# Mutating a minibinder against a Vibrionaceae DUF3577 domain-containing protein

Target, the DUF3577 domain-containing protein (possibly one domain of it): MSNNSNAYFDLHTTGFGYLNRVRKVVPKRGNPFYAVTIACLRGDDNEKTYIDCKVVGKEAMALFEQHQLDKIKFGQGQSTGSLSFVIGDLYLDTFTYPSNHASKPGQTGAALKGRLLRVKYLKVNQQVLFQSSNCEQQAA

Starting binder: GDEFELTDEVKERIKAAVLEAYGIDLDKENATFKKEYEAEEDYGGEMYFIVDVDDKELTVYMNEYQIGIKLEDQ

The two are predicted to dock like this:
Amino acid sequence: MSNNSNAYFDLHTTGFGYLNRVRKVVPKRGNPFYAVTIACLRGDDNEKTYIDCKVVGKEAMALFEQHQLDKIKFGQGQSTGSLSFVIGDLYLDTFTYPSNHASKPGQTGAALKGRLLRVKYLKVNQQVLFQSSNCEQQAA
Amino acid sequence: GDEFELTDEVKERIKAAVLEAYGIDLDKENATFKKEYEAEEDYGGEMYFIVDVDDKELTVYMNEYQIGIKLEDQ
Repeated sequence: MSNNSNAYFDLHTTGFGYLNRVRKVVPKRGNPFYAVTIACLRGDDNEKTYIDCKVVGKEAMALFEQHQLDKIKFGQGQSTGSLSFVIGDLYLDTFTYPSNHASKPGQTGAALKGRLLRVKYLKVNQQVLFQSSNCEQQAA
Repeated sequence: GDEFELTDEVKERIKAAVLEAYGIDLDKENATFKKEYEAEEDYGGEMYFIVDVDDKELTVYMNEYQIGIKLEDQ
């Protein structure tokens, strides 16, 4: 028997980053879901990797709903949201810019995509909204 | 072609998505629709629209497959 009843998304990426573009997504098929672009800290100061995620973890979905994160404008001069995360199913998605795009018409672009499986720590502005008992970043 | 200009068809898709995501019936509101161009090129091929409704602003991220909606209370 598997010790994990859901073994999908076995490529995991963990880290810390900032919330951007939290939104509700209405797909052609299926129920609405939350999505978020996470500016993941990497390397040296101010270096970030952006990953656009569907929020799929049950507890993560509840945090997004409970705190209405899609109703907060994140960004410079706005609110700051930060989280410690587990992202699964990381992949590179490619697309073609629209033919009427101002600077890159018809060019191929790429974005990192993933599924937000878990939020271990969540802070908005000055307030810690969630912290798991196992969060290493907050144990100090 | 025309990528998601503010036609009646695009507006109807936005209205349906807003109703499903937030329970807001834009036909019963005094809603104003505007297409925005992002300054940043990294929007994943999405088109952006702003819908103003009284004391709310919705940012709409739309592509062929899905519609993302961010709701701000003003």

Every structure and binding effect described here was predicted by computation, not measured.

## Step 1: Position 61

With tryptophan in place of Tyr61, in the binder's third strand, predicted binding was stronger. Both rings lay against the target's Arg21 and Arg23, so the larger indole probably offered more surface to the same arginines. This variant became the current lead.

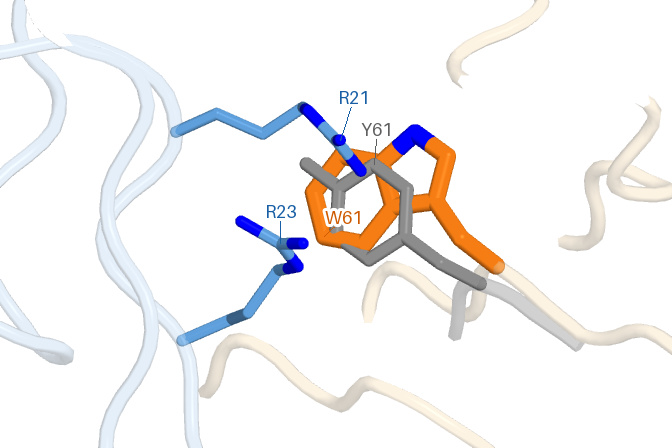
Tryptophan (orange) in place of Tyr61 (gray), with target Arg21 and Arg23 in blue. Each close-up shows one of several predicted models, with close polar atoms joined by dashes; the text goes by what most predictions agree on, which may be fewer bonds.

## Step 2: Positions 3, 5 and 64

Lysine in place of Glu3 and arginine in place of both Glu5 and Glu64, all in loops, were predicted to be highly deleterious together. Lys3 and Arg64 made backbone hydrogen bonds to target Asn100 and Lys28, respectively, while position 5 lost its faint contact with Asn100. The contacts, mostly gains, did not explain the loss, though added positive charge may have suited this basic site poorly.

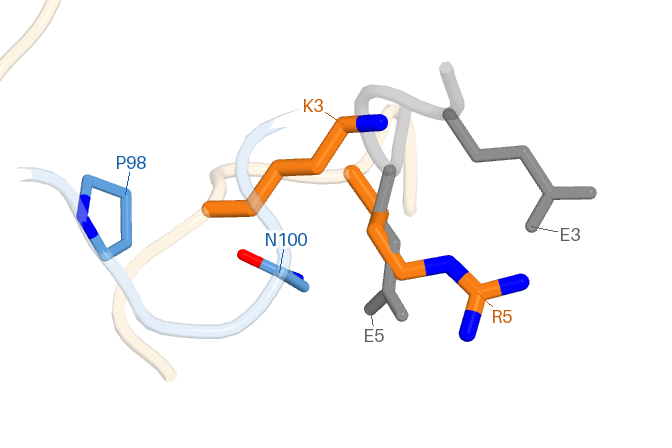
Lysine in place of Glu3 and arginine in place of Glu5 near target Pro98 and Asn100, with the old binder laid onto the new pose.

## Step 3: Positions 42, 43 and 67

Predicted binding was far weaker with isoleucine in place of Asp42 and phenylalanine in place of both Tyr43 and Ile67. In the current lead, loop residues 42 and 43 met target Tyr97 and Arg21, while Ile67, in the fourth strand, paired its backbone with target Val26. The variant had no reliable bound structure, leaving the cause open.

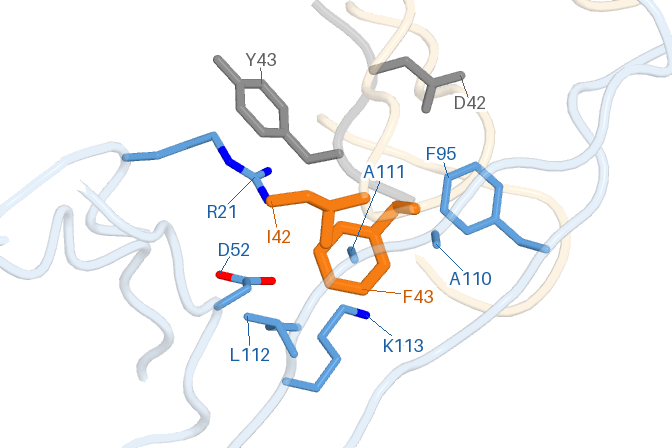
Isoleucine in place of Asp42 and phenylalanine in place of Tyr43, laid onto the earlier pose near target Arg21, Phe95 and Lys113.

## Step 4: Positions 45 and 64

Isoleucine in place of Gly45, with tyrosine in place of Glu64, made predicted binding much weaker. Both loop residues had only grazed the target, Gly45 at Phe95, Tyr97 and Pro98, and Glu64 at Lys28. The variant could not be placed confidently; perhaps its loop needed glycine's flexibility, but that mutation was not isolated.

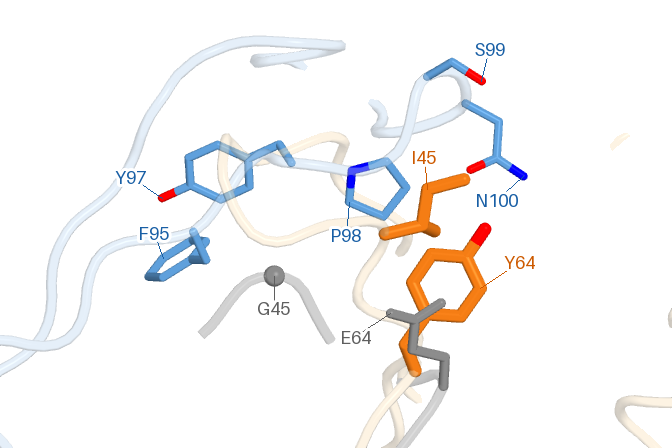
Isoleucine in place of Gly45 and tyrosine in place of Glu64, laid onto the earlier pose with target Phe95, Tyr97 and Pro98.

## Step 5: Position 69

Alanine in place of Ile69, in the fourth strand, was predicted to be severely deleterious. Ile69 had paired its backbone with target Lys24, and no dependable binding mode remained. Alanine can make the same backbone bond, so the branched side chain probably helped hold the strand in shape.

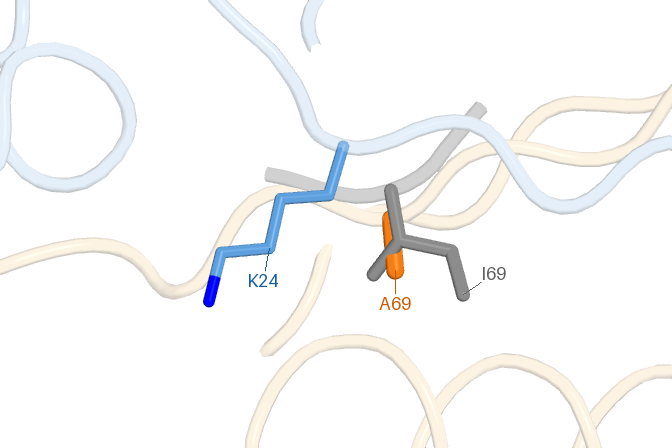
Alanine in place of Ile69, beside target Lys24.

## Step 6: Positions 20, 21 and 70

Phenylalanine in place of Glu20, glutamate in place of Ala21 and valine in place of Lys70 gave far weaker predicted binding. In the binder's first helix, Glu20 had rested on target Pro32 and Ala21 on target Lys24. From the fourth strand, Lys70 had hydrogen-bonded to the target backbone at Val22, Asp70 and Ile72. The new complex was too uncertain to show which change mattered.

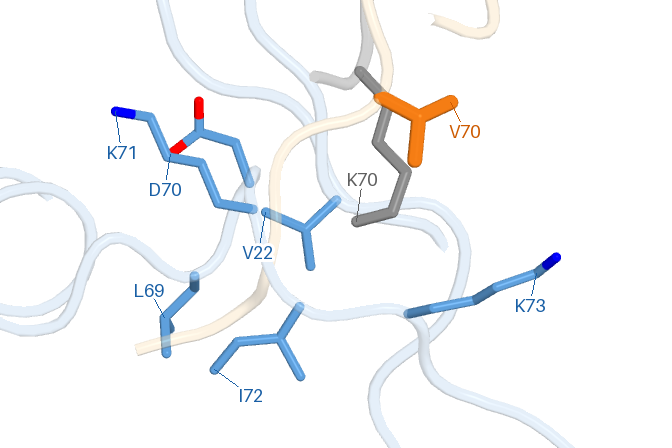
Valine in place of Lys70, laid onto the earlier pose near target Val22, Asp70 and Ile72.

## Step 7: Positions 21, 40 and 43

Combining glutamate in place of Ala21, aspartate in place of Glu40 and methionine in place of Tyr43 was predicted to be strongly deleterious. Of the loop residues, Glu40 had lacked a steady partner and Tyr43 had leaned on target Arg21. Again no trustworthy complex emerged. Glutamate at binder position 21, shared with step 6, was a suspect but was never tested alone.

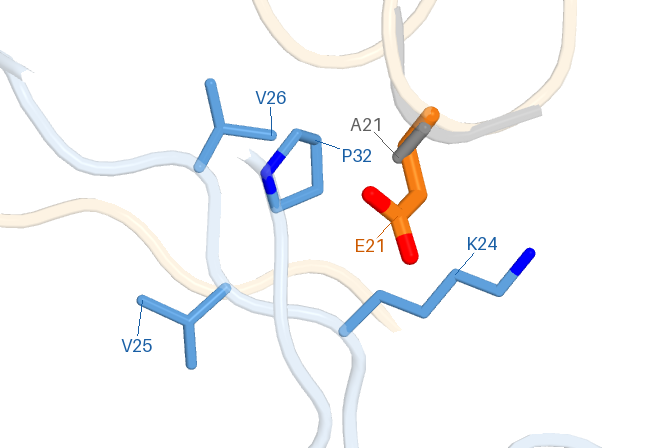
Glutamate in place of Ala21, laid onto the earlier pose near target Lys24, Val26 and Pro32.

## Step 8: Positions 22, 40 and 72

Predicted binding became much weaker with glutamine in place of Tyr22, leucine in place of Glu40 and aspartate in place of Glu72. From the helix, Tyr22 had lain against target Lys24 and Lys71 and hydrogen-bonded to target Asp70; Glu72, in the fourth strand, had touched target Lys73. Losing the ring plausibly hurt, but the variant's placement was too doubtful to confirm it.

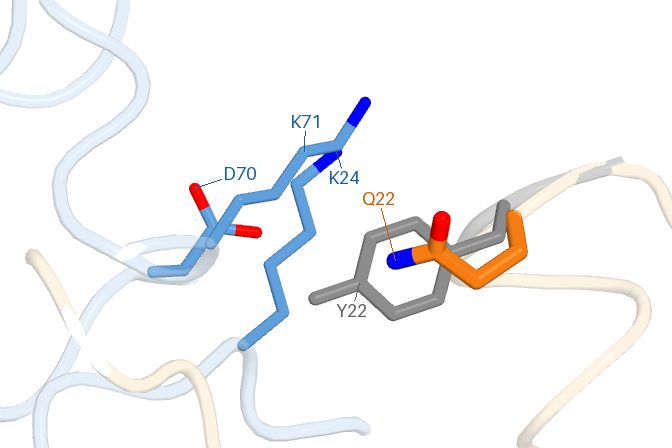
Glutamine in place of Tyr22, laid onto the earlier pose near target Lys24, Asp70 and Lys71.

## Step 9: Position 66

Phenylalanine in place of Gln66, in the fourth strand, was predicted to be deleterious. The ring kept the contact with target Val25 and also reached Pro27, so the contacts did not explain the decline. The step 1 design remained the current lead.

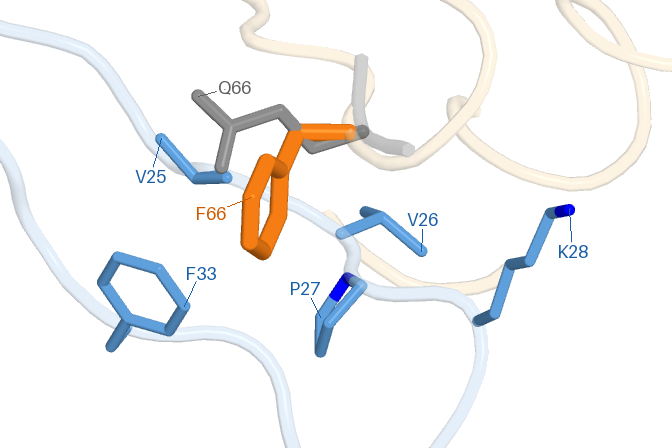
Phenylalanine in place of Gln66, near target Val25 and Pro27.

## Step 10: Positions 66, 70 and 71

Tyrosine in place of Gln66, serine in place of Lys70 and methionine in place of Leu71, all in the fourth strand, made predicted binding stronger. Tyr66 stayed on target Val25, and Ser70 traded the lysine's hydrogen bonds for contact with target Arg23. Where leucine had only brushed the target, Met71 paired its backbone with target Asp70 and nestled against Lys71. Longer strand pairing may have helped, though no mutation could be credited individually. All three entered the current lead.

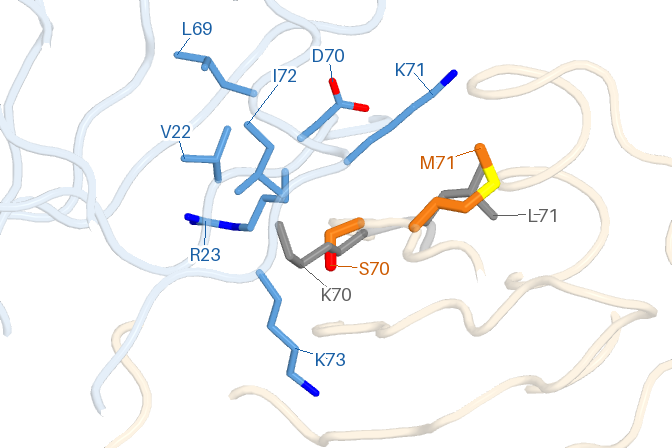
Serine in place of Lys70 and methionine in place of Leu71, near target Arg23, Asp70 and Lys71.

## Step 11: Positions 4 and 71

With tyrosine in place of Phe4 and lysine in place of Met71, predicted binding was weaker. Tyr4, in the N-terminal loop, made fuller contact with target Pro98 and Asn100. The new lysine kept the backbone bond to target Asp70 but lost contact with target Lys71, possibly through charge repulsion.

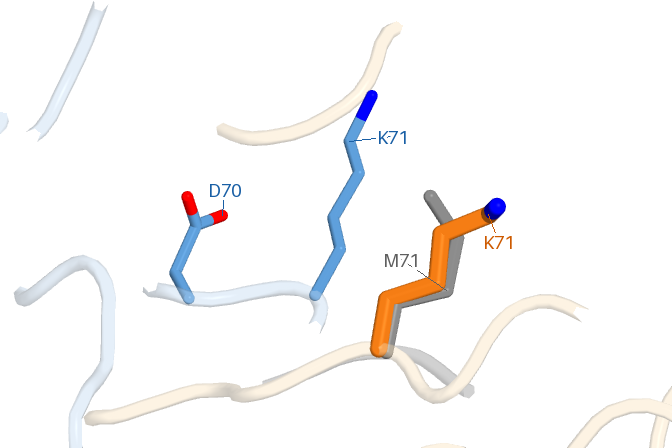
Lysine in place of the binder's Met71, beside target Asp70 and Lys71.

## Step 12: Position 42

Arginine in place of Asp42 was predicted to be neutral and was not kept. A glancing contact with target Tyr97 gave way to one with Tyr50, suggesting that charge mattered little at this loop position.

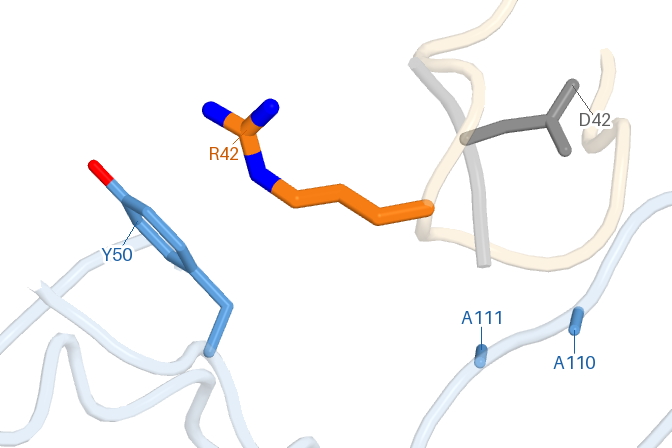
Arginine in place of Asp42 near target Tyr50, with the old binder laid onto the new pose.

## Step 13: Positions 21 and 43

Phenylalanine in place of Ala21, plus glutamate in place of Tyr43, weakened predicted binding. Phe21 spread across target Lys24, Val25, Val26 and Pro32, but the backbone bond to Lys24 vanished, as did packing by binder Ala17, Glu20 and Tyr22. The bulky ring may have propped the helix away. Glu43 also lost target Tyr50 and scarcely reached Arg21.

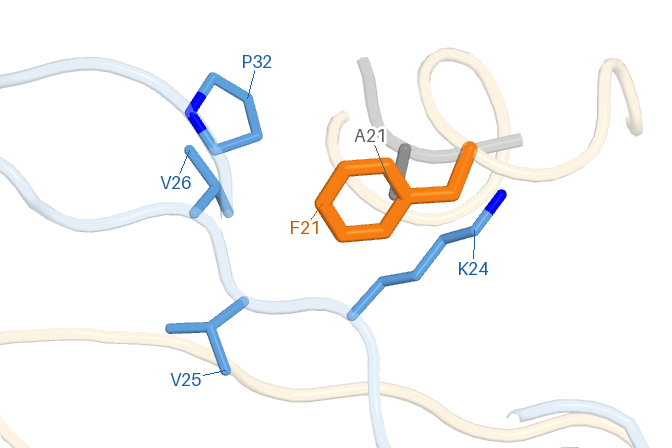
Phenylalanine in place of Ala21, against target Lys24, Val25, Val26 and Pro32.

## Step 14: Positions 67 and 72

Valine in place of both Ile67 and Glu72 was predicted to be beneficial, and the pair joined the current lead. Position 67 still paired with target Val26 and position 72 still touched target Lys73. These unchanged contacts gave no explanation, though valine's preference for strands may have steadied this one.

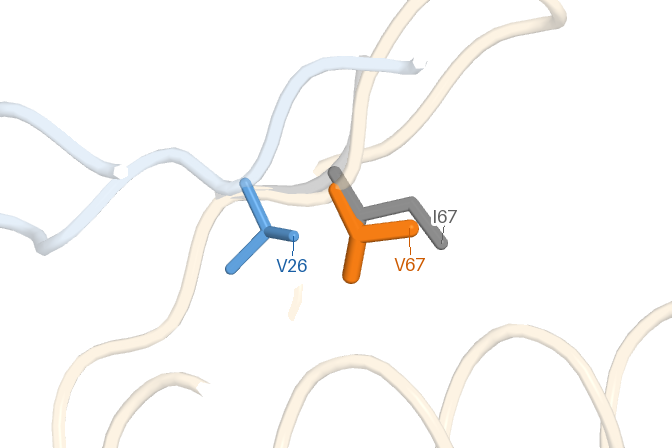
Valine in place of Ile67, beside target Val26.

## Step 15: Position 3

Tyrosine in place of Glu3 left predicted binding about the same and was dropped. Glu3 had only skimmed target Asn100 and Ala102, and the tyrosine found no lasting partner, as might be expected at the interface's edge.

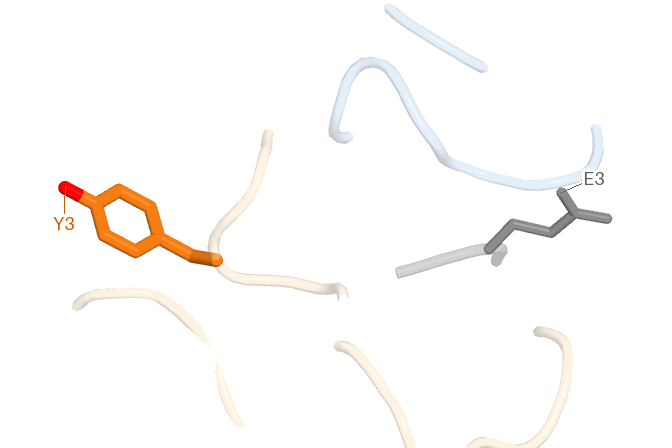
Tyrosine in place of Glu3, with the old binder laid onto the new pose.

## Step 16: Positions 38 and 65

Aspartate in place of both Glu38 and Tyr65, in loops, was predicted to be neutral, so the current lead stood. Position 38 had no stable target contact either way. Asp65 kept the backbone pairing with target Lys28, which apparently did not need the ring.

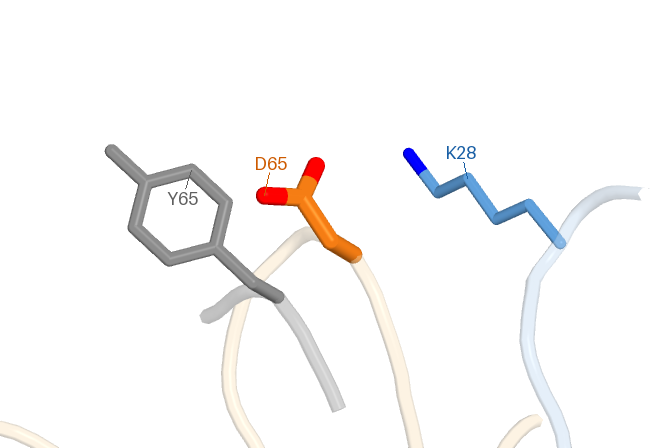
Aspartate in place of Tyr65, beside target Lys28.

## Step 17: Positions 42 and 43

Predicted binding was essentially unchanged with histidine in place of Asp42 and glutamine in place of Tyr43, and neither was kept. His42 exchanged a hydrogen bond to target Tyr97 for contact with Tyr50. Gln43 retained target Arg21 but lost Thr37, Tyr50 and a backbone bond to Lys113, suggesting that these loop contacts were dispensable or compensated.

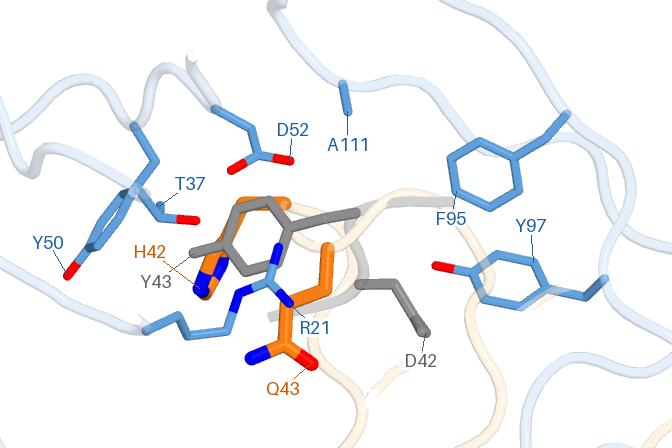
Histidine in place of Asp42 and glutamine in place of Tyr43, near target Arg21, Thr37, Tyr50 and Tyr97.

## The resulting design and what the target wants

The step 14 design was the best overall: GDEFELTDEVKERIKAAVLEAYGIDLDKENATFKKEYEAEEDYGGEMYFIVDVDDKELTVWMNEYYVGISMVDQ

It carried Trp61, Tyr66, Val67, Ser70, Met71 and Val72. Its interface was modelled with confidence, and its predicted binding was far stronger than the starting binder's.

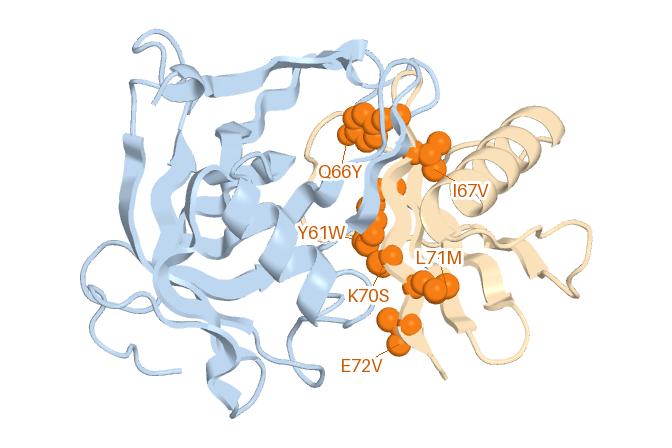
The final complex, with the target pale blue, the binder pale orange and the mutated side chains as orange spheres.

The predictions favored a binder whose residues 65, 67, 69 and 71 paired their backbones with target Lys28, Val26, Lys24 and Asp70. Along that stretch they preferred branched isoleucine at 69, valines at 67 and 72 as a pair, and Tyr66, Ser70 and Met71 as a group. They also favored a large aromatic at 61 against target Arg21 and Arg23. Less directly, they supported a small Ala21 and an aromatic Tyr22 where the helix met target Lys24. Binder positions 3, 38, 42, 43 and 65 tolerated some substitutions.

The clearest things to avoid in the binder were alanine at 69 and phenylalanine at 66, each predicted to be deleterious alone. Evidence from combined mutations also argued against bulk or negative charge at 21, lysine at 71, replacing Tyr22 or Gly45, and turning several loop glutamates into basic residues.